# Side-chain swaps in an antibody Fv against the methylaspartate mutase sigma subunit

Our target was the methylaspartate mutase sigma subunit from Bacteroidota: MKALALLTTVPSDAHNWNLIFMQLLLEENGFTVINLGPCVPYDLLASACLKHNPDVVVVSTINGHGFIEGKALITETRKVPGLADTPFFIGGKLSTDATLSHLYAVELELAGYRKAFNGGDGLPDFLQQLEQIKSRKTTLSVLPPPR

The starting Fv, numbered sequentially along each chain, was: VH: QVQLQQSGPGLVKPSGTLSLTCAVSGASISSFSLSSWVRQSPGRGLEWIGGIFNSRYTKYSPSLKSRVTMSVDQPKNQFSLHLTSVTAADTAVYYCARPDEDPEYWGQGTLVTVSS VL: DIQLTQSPSSLSVSVGDRVTITCRASQAIYKMLAWYQQKPGKAPKLLLYAADKLQSGVPSRFSGSGSGTDFTLTISSLQPEDFATYYCQHIYKHMFFGGGTKVEIK

Modelled complex:
């Protein structure tokens, strides 16, 4: 059974095509994808996570609000019972100031993201992280499935 | 500021190949998230033909997949459409586009007639 | 493939009327739906994206709703420039357009 990725963005990001690109990338790497589309409210994200129980959540954003809204996103999501340990990745344009993006990525990881990536330079590391998610799924499928 | 300018013949013989080019000005095509083609004929509404996503993934409409090829020429800042084995059913106005985002970009449209 | 069914296929209406056009997807597409306006001889023009977000420069009389399979476009008070054909469109996996709704003067 393929690993399931839930693909989303922050509420203020209206871009479509980066999400379609990310969906195609995830599918090429062996994931089944549920794509929530642009402008996703935090409560829609939380309800979709509970409904689908994804192996990973991928937050892709390019409007420069990734740090501010990404931090609020993970803070609100981790308050939801059942979502405390779900792996979340965030990537894209975290802020309009590229010189601070590394620091913002560190802050996002401290806030609860498994990994934060800044720009396209993070793609090799992202693909490696996806392999780790798939490896854990394979290991768990030899044991009784979790709920 | 960004403009899509289409070029290519407006008349194509049956069984021939329809070829159109879309030149991008005001931005690099490498920065485009999607380079796509859409067509419209009197007997059908708007029909997606295909698109190239971030110069990495190419997707074609299932109904046209066997006859369509798209490509990017980064040095010329252009992308192209080729549709083979055309019939009268392929007579339509063809648009290149980056739709569904603000700002959206559309070419001026090219009427291609398939006729002897 | 995800099918989009628009209704009605055409409307005869008067200036000032409230117009509602519906679009139904054969499976859930969440907020991945756009609405286009097209006038004869012109390229389609984006009105709404993400089901309910207004494109820049589009008048506030246009609105949209929906987040699953059932979507609506509403024109609160039709203006003379609003006589056109309207298409819904999704981009989930492939880009597909609905069949269109022609809004005509009665």
């Amino acid at each position: 059974m393929k690993a399931l990725a839930l693909l989303t963005t922050v509420p203020s990001d209206a871009h479509n095509w980066n999400l379609i690109f990310m969906q195609l990338l995830l599918e090429e790497n062996g994931f089944t994808v549920i794509n929530l589309g642009p402008c996703v409210p935090y409560d829609l994200l939380a309800s979709a996570c509970l409904k689908h129980n994804p192996d990973v959540v991928v937050v892709s954003t390019i409007n420069g609000h990734g740090f501010i809204e990404g931090k609020a996103l993970i803070t609100e999501t981790r308050k939801v019972p059942g979502l405390a340990d779900t792996p979340f990745f965030i990537g894209g344009k975290l802020s309009t100031d590229a010189t601070l993006s590394h620091l913002y990525a560190v802050e996002l990881e401290l806030a609860g993201y498994r990994k934060a990536f800044n720009g396209g330079d993070g793609l090799p590391d992202f693909l490696q992280q996806l392999e780790q998610i798939k490896s854990r799924k394979t290991t768990l499928s030899v044991l009784p499935p979790p709920r | 500021q960004v403009q899509l300018q289409q070029s290519g013949p407006g008349l194509v013989k049956p069984s021939g190949t329809l070829s159109l080019t879309c030149a991008v000005s005001g931005a690099s095509i490498s920065s485009f998230s999607l380079s796509s083609w859409v067509r419209q004929s009197p007997g059908r509404g708007l029909e997606w033909i295909g698109g190239i996503f971030n110069s990495r993934y190419t997707k074609y409409s299932p109904s046209l997949k066997s006859r369509v090829t798209m490509s990017v020429d980064q040095p010329k800042n252009q992308f192209s459409l080729h549709l083979t084995s055309v019939t009268a059913a392929d007579t339509a106005v063809y648009y290149c586009a980056r739709p569904d985002e603000d700002p959206e970009y559309w070419g001026q449209g090219t009427l291609v007639t398939v006729s002897s | 493939d995800i099918q989009l069914t628009q209704s009605p296929s055409s409307l005869s209406v008067s200036v000032g009327d409230r117009v509602t056009i519906t679009c139904r997807a054969s499976q859930a597409i969440y907020k991945m739906l756009a609405w286009y306006q097209q006038k004869p001889g012109k390229a389609p023009k984006l009105l709404l994206y993400a089901a309910d977000k207004l494109q820049s420069g589009v008048p506030s009389r246009f609105s949209g709703s929906g987040s699953g399979t059932d979507f609506t476009l509403t024109i609160s008070s039709l203006q003379p420039e609003d006589f056109a054909t309207y298409y819904c469109q999704h981009i989930y996996k492939h880009m597909f357009f609905g069949g269109g709704t022609k809004v005509e003067i009665k």

Every structure and outcome here was predicted, with no measured affinity behind it.

## 1. Heavy Tyr57Ser + light Ile91Phe

This pair underperformed the starting design badly in silico. Heavy Tyr57 had lain against target Phe21, Leu24, Leu25 and Glu28, hydrogen-bonding to the last; serine kept only Phe21. Light Phe91 retained target Asn16 and Trp17 and added Ile20. Uncovering the helix was the likelier cost, though the swaps came together. The start remained the parent.

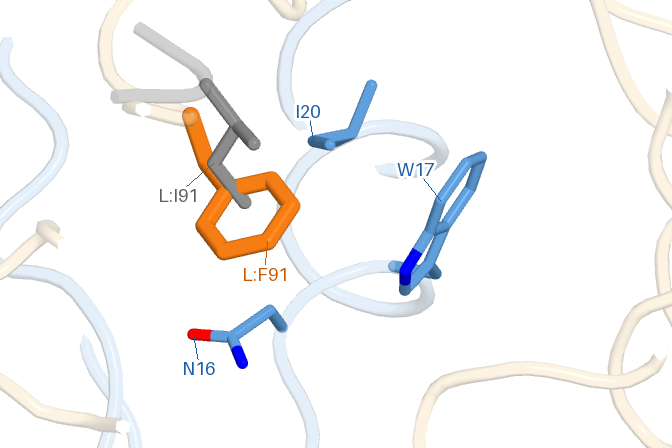
Light Ile91Phe, with the old side chain gray, the new one orange, and target Asn16, Trp17 and Ile20 blue. Only one of the repeated predictions is pictured each time, with dashes for its possible hydrogen bonds; only those that persist from model to model count as bonds in the text.

## 2. Light Tyr49Leu + light Ile91Tyr

The parent outperformed this variant in silico. Leucine at light 49, a framework position, gave up target Ala14 and only grazed Asn16. Light Tyr91 kept target Asn16 but traded Trp17 for Ile20. Either loss of packing could have been responsible.

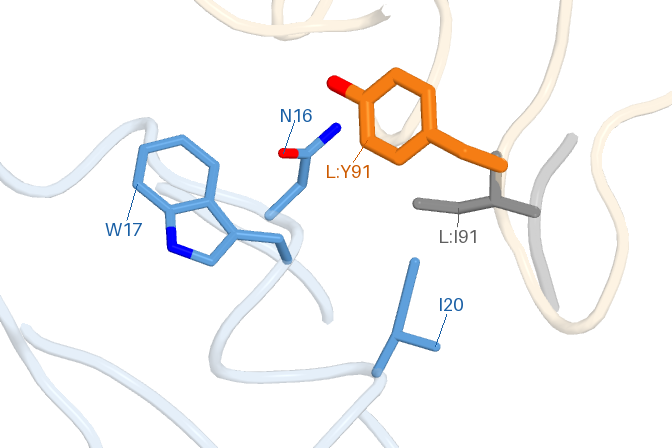
Light Ile91Tyr beside target Asn16, Trp17 and Ile20.

## 3. Light Tyr92Lys

In silico, this single swap underperformed. The CDR-L3 tyrosine had rested on target Asn35, whereas lysine merely brushed Ile20. A long, charged side chain without a partner may have suited this spot poorly.

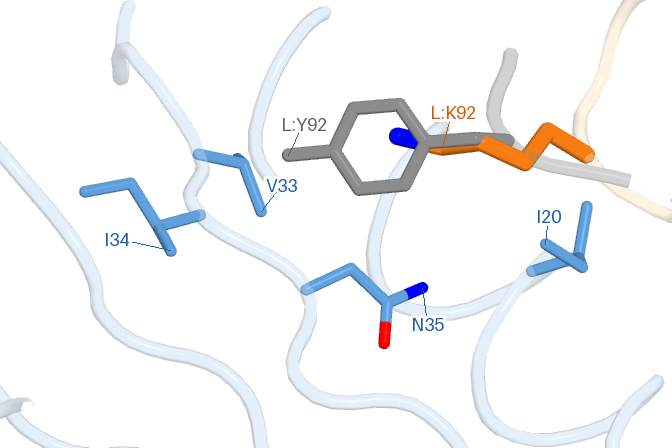
Light Tyr92Lys with target Ile20, Val33, Ile34 and Asn35.

## 4. Light Tyr30Leu

Leucine here underperformed by a wide margin in silico. Both side chains sat against target Leu36, so the contacts did not explain the drop. Perhaps a broad, flat ring in CDR-L1 covered that target loop better than a branched chain could.

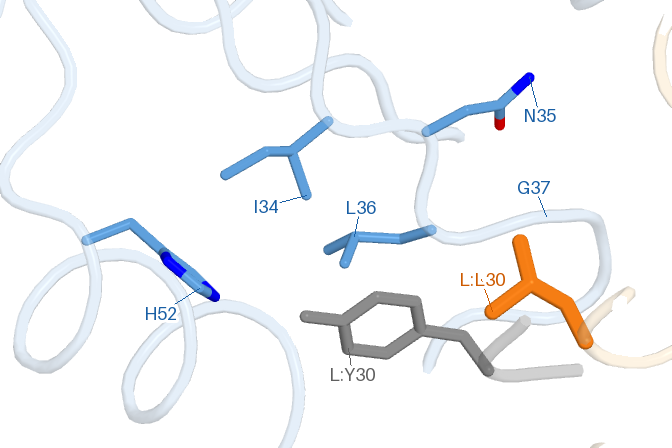
Light Tyr30Leu near target Asn35, Leu36, Gly37 and His52.

## 5. Light Lys31Val + light Ala50Leu

Together these swaps severely underperformed in silico. Light Lys31 had skimmed target Leu36, Pro38 and Cys39, while light Ala50 sat against Pro38. The variant could not be placed reliably, so crowding of the proline by leucine was only a possibility.

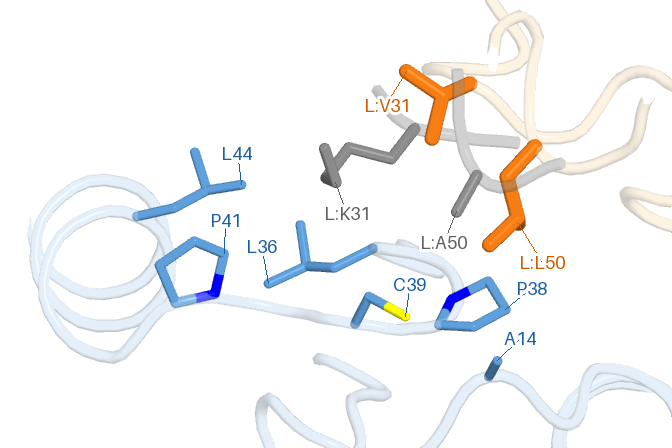
Light Lys31Val + light Ala50Leu with target Ala14, Leu36, Pro38 and Cys39.

## 6. Heavy Tyr57Phe + heavy Glu101Asp

This combination far outperformed the parent in silico and replaced it. Heavy Phe57 lost the hydrogen bond to target Glu28 but still covered Phe21, Leu24, Leu25 and Glu28, suggesting that the ring was what this largely hydrophobic patch needed. In CDR-H3, the shorter heavy Asp101 lost a hydrogen bond to the target Asn16 backbone and drew back from His15 and Trp17. The contacts offered no clear reason for the gain, and neither swap could be credited alone.

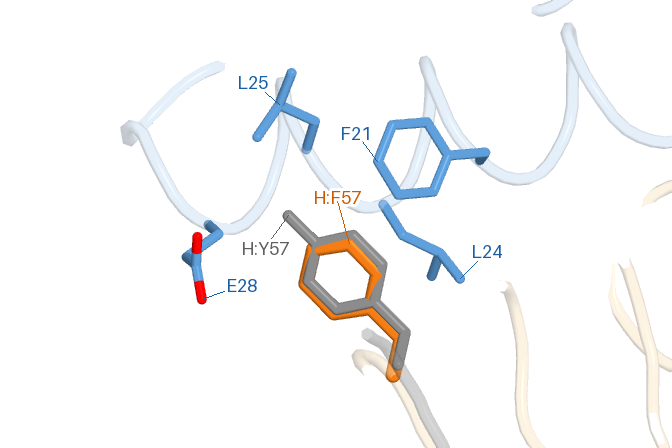
Heavy Tyr57Phe beside target Phe21, Leu24, Leu25 and Glu28.

## 7. Light Ala50Gly

Glycine greatly underperformed the new parent in silico. Without the methyl group, light 50 hardly reached target Pro38, and light Lys31 also came away from that proline. Contacts gained elsewhere, with target Trp17 and His52, did not compensate. Alanine probably supplied a close nonpolar fit, and glycine may also have loosened CDR-L2.

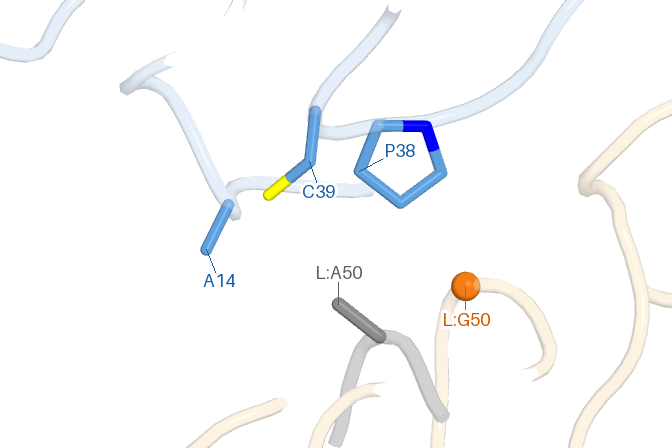
Light Ala50Gly with target Ala14, Pro38 and Cys39.

## 8. Heavy Phe57Gly + light Ile91Leu

This step underperformed sharply in silico, and no trustworthy pose emerged. In the parent, heavy Phe57 had covered the target helix from Phe21 to Glu28, and light Ile91 had met target Asn16 and Ile20. As in step 1, losing the ring was a plausible cause, confounded by a swap at light 91.

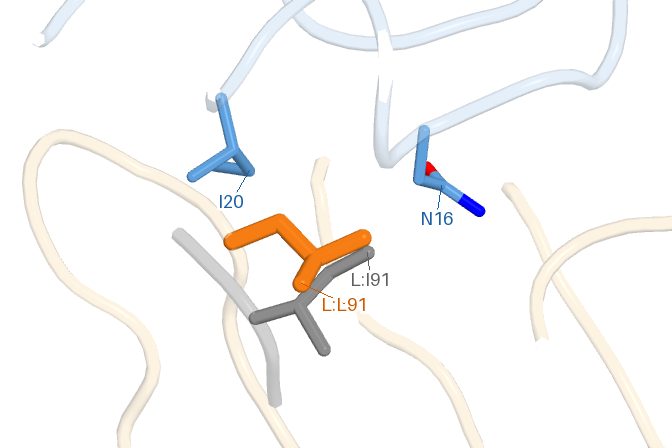
Light Ile91Leu near target Asn16 and Ile20.

## 9. Heavy Ser33Phe + heavy Asp101Ser

The parent outperformed this pair by a long way in silico. Heavy Ser33 in CDR-H1 had touched target Trp17; phenylalanine reached Asn18 and Ile62 as well. Heavy Ser101 lost aspartate's faint contacts with target His15 and Trp17, and light Tyr30 left target Leu44. The added bulk may have displaced the Fv.

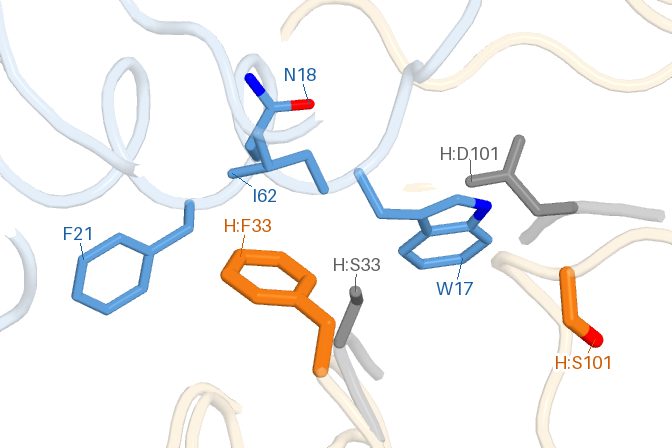
Heavy Ser33Phe + heavy Asp101Ser with target Trp17, Asn18, Phe21 and Ile62, the old binder overlaid on the new pose.

## 10. Heavy Pro99Phe + heavy Asp100Glu

These CDR-H3 swaps outperformed the parent in silico, and both were carried forward. Heavy Pro99 had no stable target contact in that parent, but phenylalanine settled against target Trp17. Heavy 100 only grazed Trp17 before and after, while heavy Asp101 gained hydrogen bonds to target Asn16. Aromatic packing on the exposed indole was an appealing explanation, although phenylalanine was never tested alone.

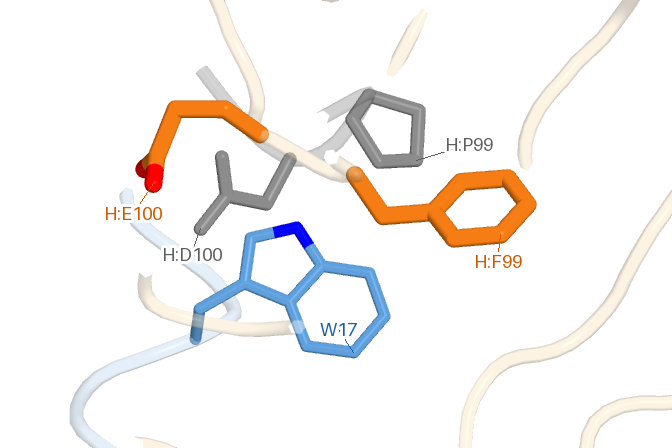
Heavy Pro99Phe + heavy Asp100Glu beside target Trp17.

## 11. Heavy Arg56Tyr + light Ile91Leu

In silico, this variant underperformed markedly. Heavy Arg56 had formed a salt bridge with target Glu28; tyrosine instead leaned on Phe21, which heavy Asn54 no longer contacted. Light Leu91 kept target Asn16 and Trp17 but lost Ile20. Either the missing charge pair or leucine's different branching could have mattered.

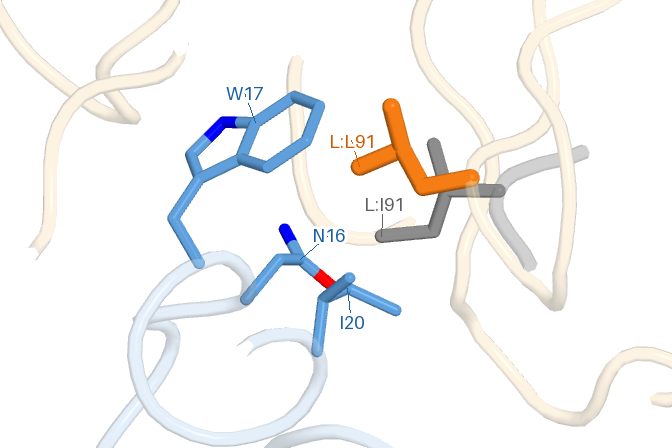
Light Ile91Leu with target Asn16, Trp17 and Ile20.

## 12. Light Lys31Arg

Arginine underperformed lysine in silico. Lysine had rested on target Pro38, whereas the new residue hydrogen-bonded to the backbone of Leu36, Pro38 and Cys39 and lay against Cys39 and Leu44. Elsewhere, some contacts appeared while others, with target Ala14, Asn16 and Asn35, disappeared. The contacts left the result unexplained; extra hydrogen bonds did not guarantee better predicted binding.

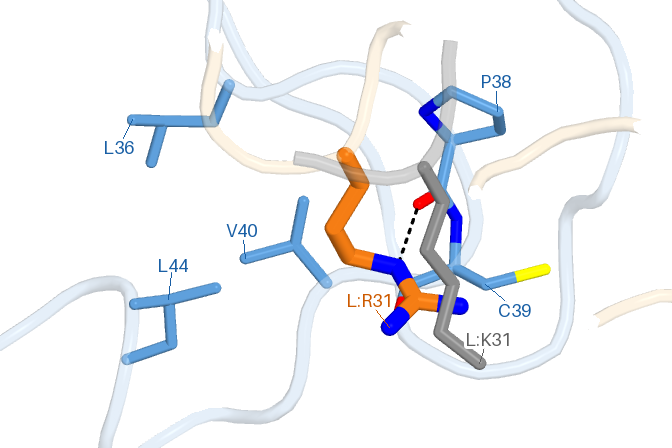
Light Lys31Arg near target Leu36, Pro38, Cys39 and Leu44.

## 13. Heavy Asn54Thr + heavy Arg56Tyr

This CDR-H2 pair underperformed the parent greatly in silico. Heavy Thr54 lost asparagine's contact with target Phe21, and heavy Tyr56 again exchanged the Glu28 salt bridge for packing on Phe21. Step 11 shared both losses, which suggested that the original arrangement was worth keeping.

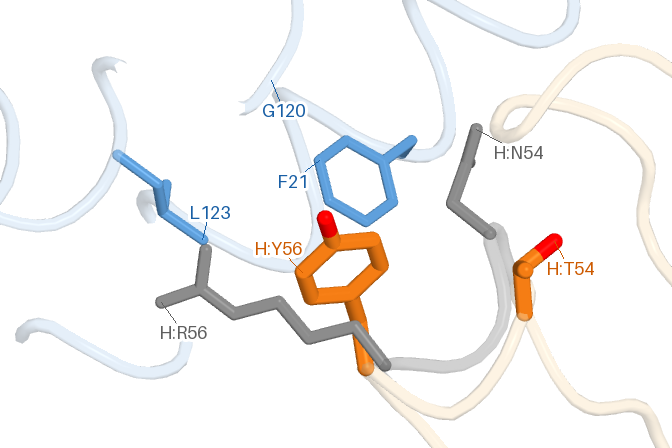
Heavy Asn54Thr + heavy Arg56Tyr with target Phe21, Gly120 and Leu123, the old binder overlaid on the new pose.

## 14. Heavy Asp101Leu + light Lys93Arg

These swaps roughly matched the parent in silico and were not kept. Heavy Leu101 touched target His15 in place of aspartate's hydrogen bonds to Asn16, and light Arg93 preserved lysine's salt bridge with target Glu27. Those hydrogen bonds seemed dispensable, unless the two swaps offset each other.

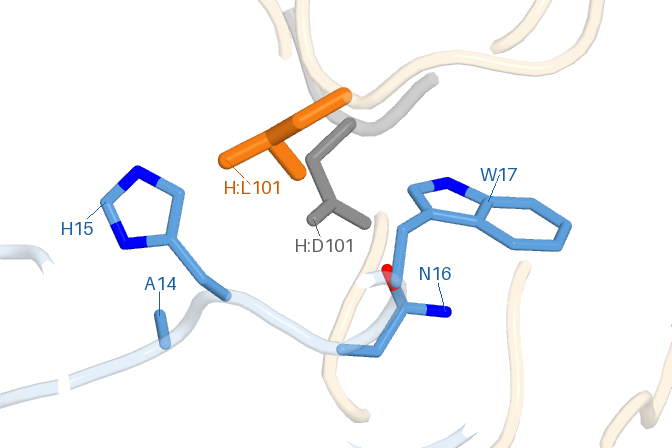
Heavy Asp101Leu beside target Ala14, His15, Asn16 and Trp17.

## 15. Heavy Ser33Ile

The parent's serine outperformed isoleucine in silico. Both contacted target Trp17. Heavy Lys59 regained target Leu24, but light Lys93 lost its salt bridge to target Glu27. Taken with step 9, this hinted that bulk at heavy 33 disturbed the fit elsewhere.

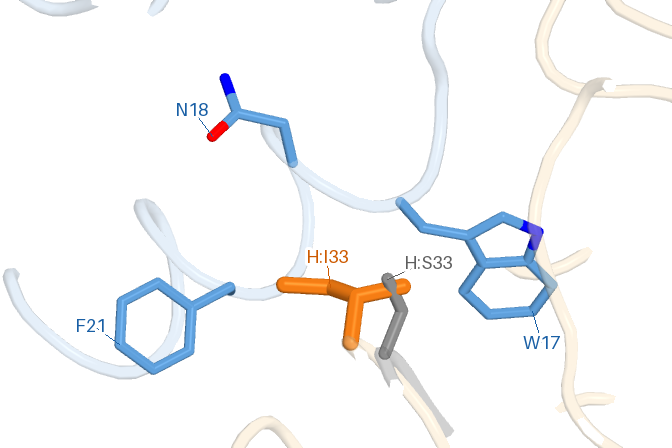
Heavy Ser33Ile with target Trp17, Asn18 and Phe21.

## 16. Light Ala50Lys

Lysine underperformed drastically in silico. Alanine had fitted against target Pro38, and its replacement left no dependable pose to inspect. Alongside steps 5 and 7, this pointed to a space that suited a methyl group and little more.

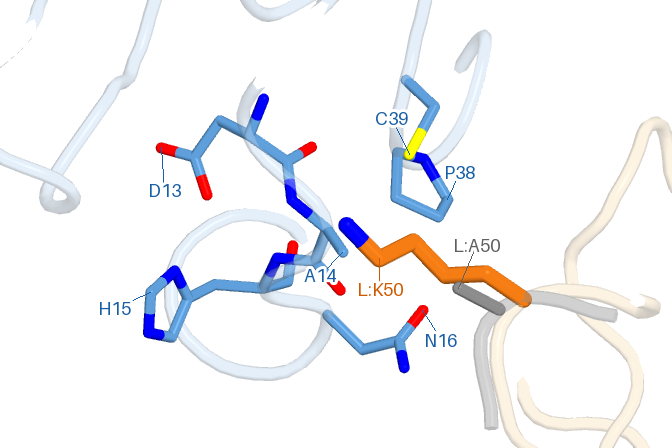
Light Ala50Lys near target Ala14, His15, Asn16 and Pro38, the variant overlaid on the earlier design's pose.

## 17. Light Tyr92Gly

Glycine outperformed the parent in silico and was kept. By now light Tyr92 only skimmed target Gln23, and glycine just brushed Ile20. No new packing accounted for the gain. Removing an underused side chain may have let CDR-L3 relax in a way that lysine, tried on an earlier parent, did not.

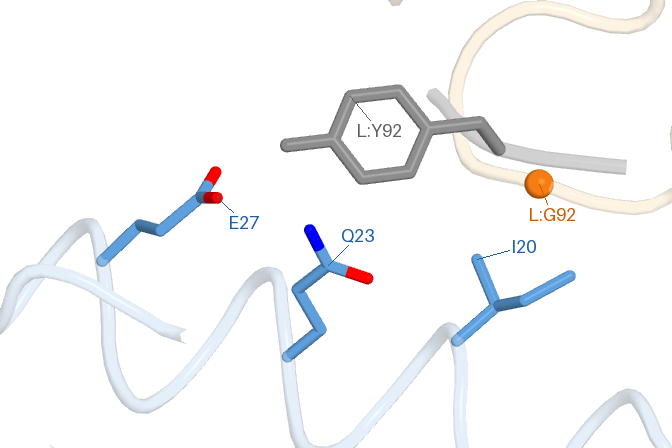
Light Tyr92Gly with target Ile20, Gln23 and Glu27.

## What the target wanted

The best design far outperformed the start in silico and had a confidently predicted interface. It carried heavy Tyr57Phe + heavy Pro99Phe + heavy Asp100Glu + heavy Glu101Asp + light Tyr92Gly.

Its sequence was: VH: QVQLQQSGPGLVKPSGTLSLTCAVSGASISSFSLSSWVRQSPGRGLEWIGGIFNSRFTKYSPSLKSRVTMSVDQPKNQFSLHLTSVTAADTAVYYCARFEDDPEYWGQGTLVTVSS VL: DIQLTQSPSSLSVSVGDRVTITCRASQAIYKMLAWYQQKPGKAPKLLLYAADKLQSGVPSRFSGSGSGTDFTLTISSLQPEDFATYYCQHIGKHMFFGGGTKVEIK

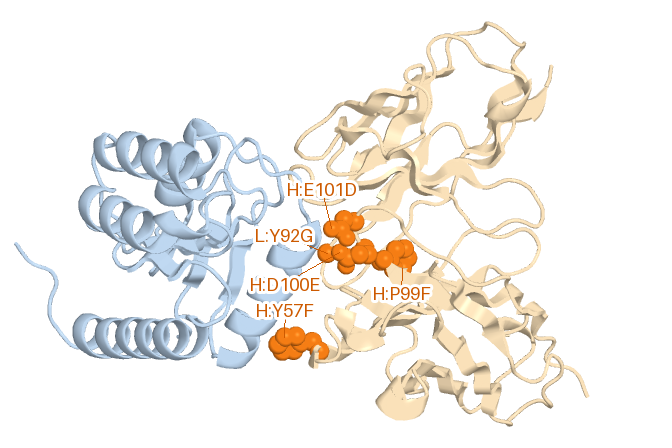
The final complex, with the target pale blue, the binder pale orange, and side chains differing from the start as orange spheres.

So what did the predictions favor? First, aromatic cover for the target's helical face: heavy Phe57 over target Phe21, Leu24 and Leu25, with heavy Phe53 and Phe99 on target Trp17. Around that tryptophan, they preferred a small serine at heavy 33 and retained isoleucine at light 91, though the latter was never swapped alone.

Second, along the target loop from Leu36 to Pro38, they favored tyrosine at light 30, lysine at light 31 and alanine at light 50. Positive charges at heavy 56 and light 93 appeared to suit target Glu28 and Glu27, although only the light-chain salt bridge persisted in the final model. Light 92 did best with no side chain.

Finally, the predictions argued against removing the rings at heavy 57 or light 30, resizing light 50, enlarging heavy 33, or adding contacts for their own sake.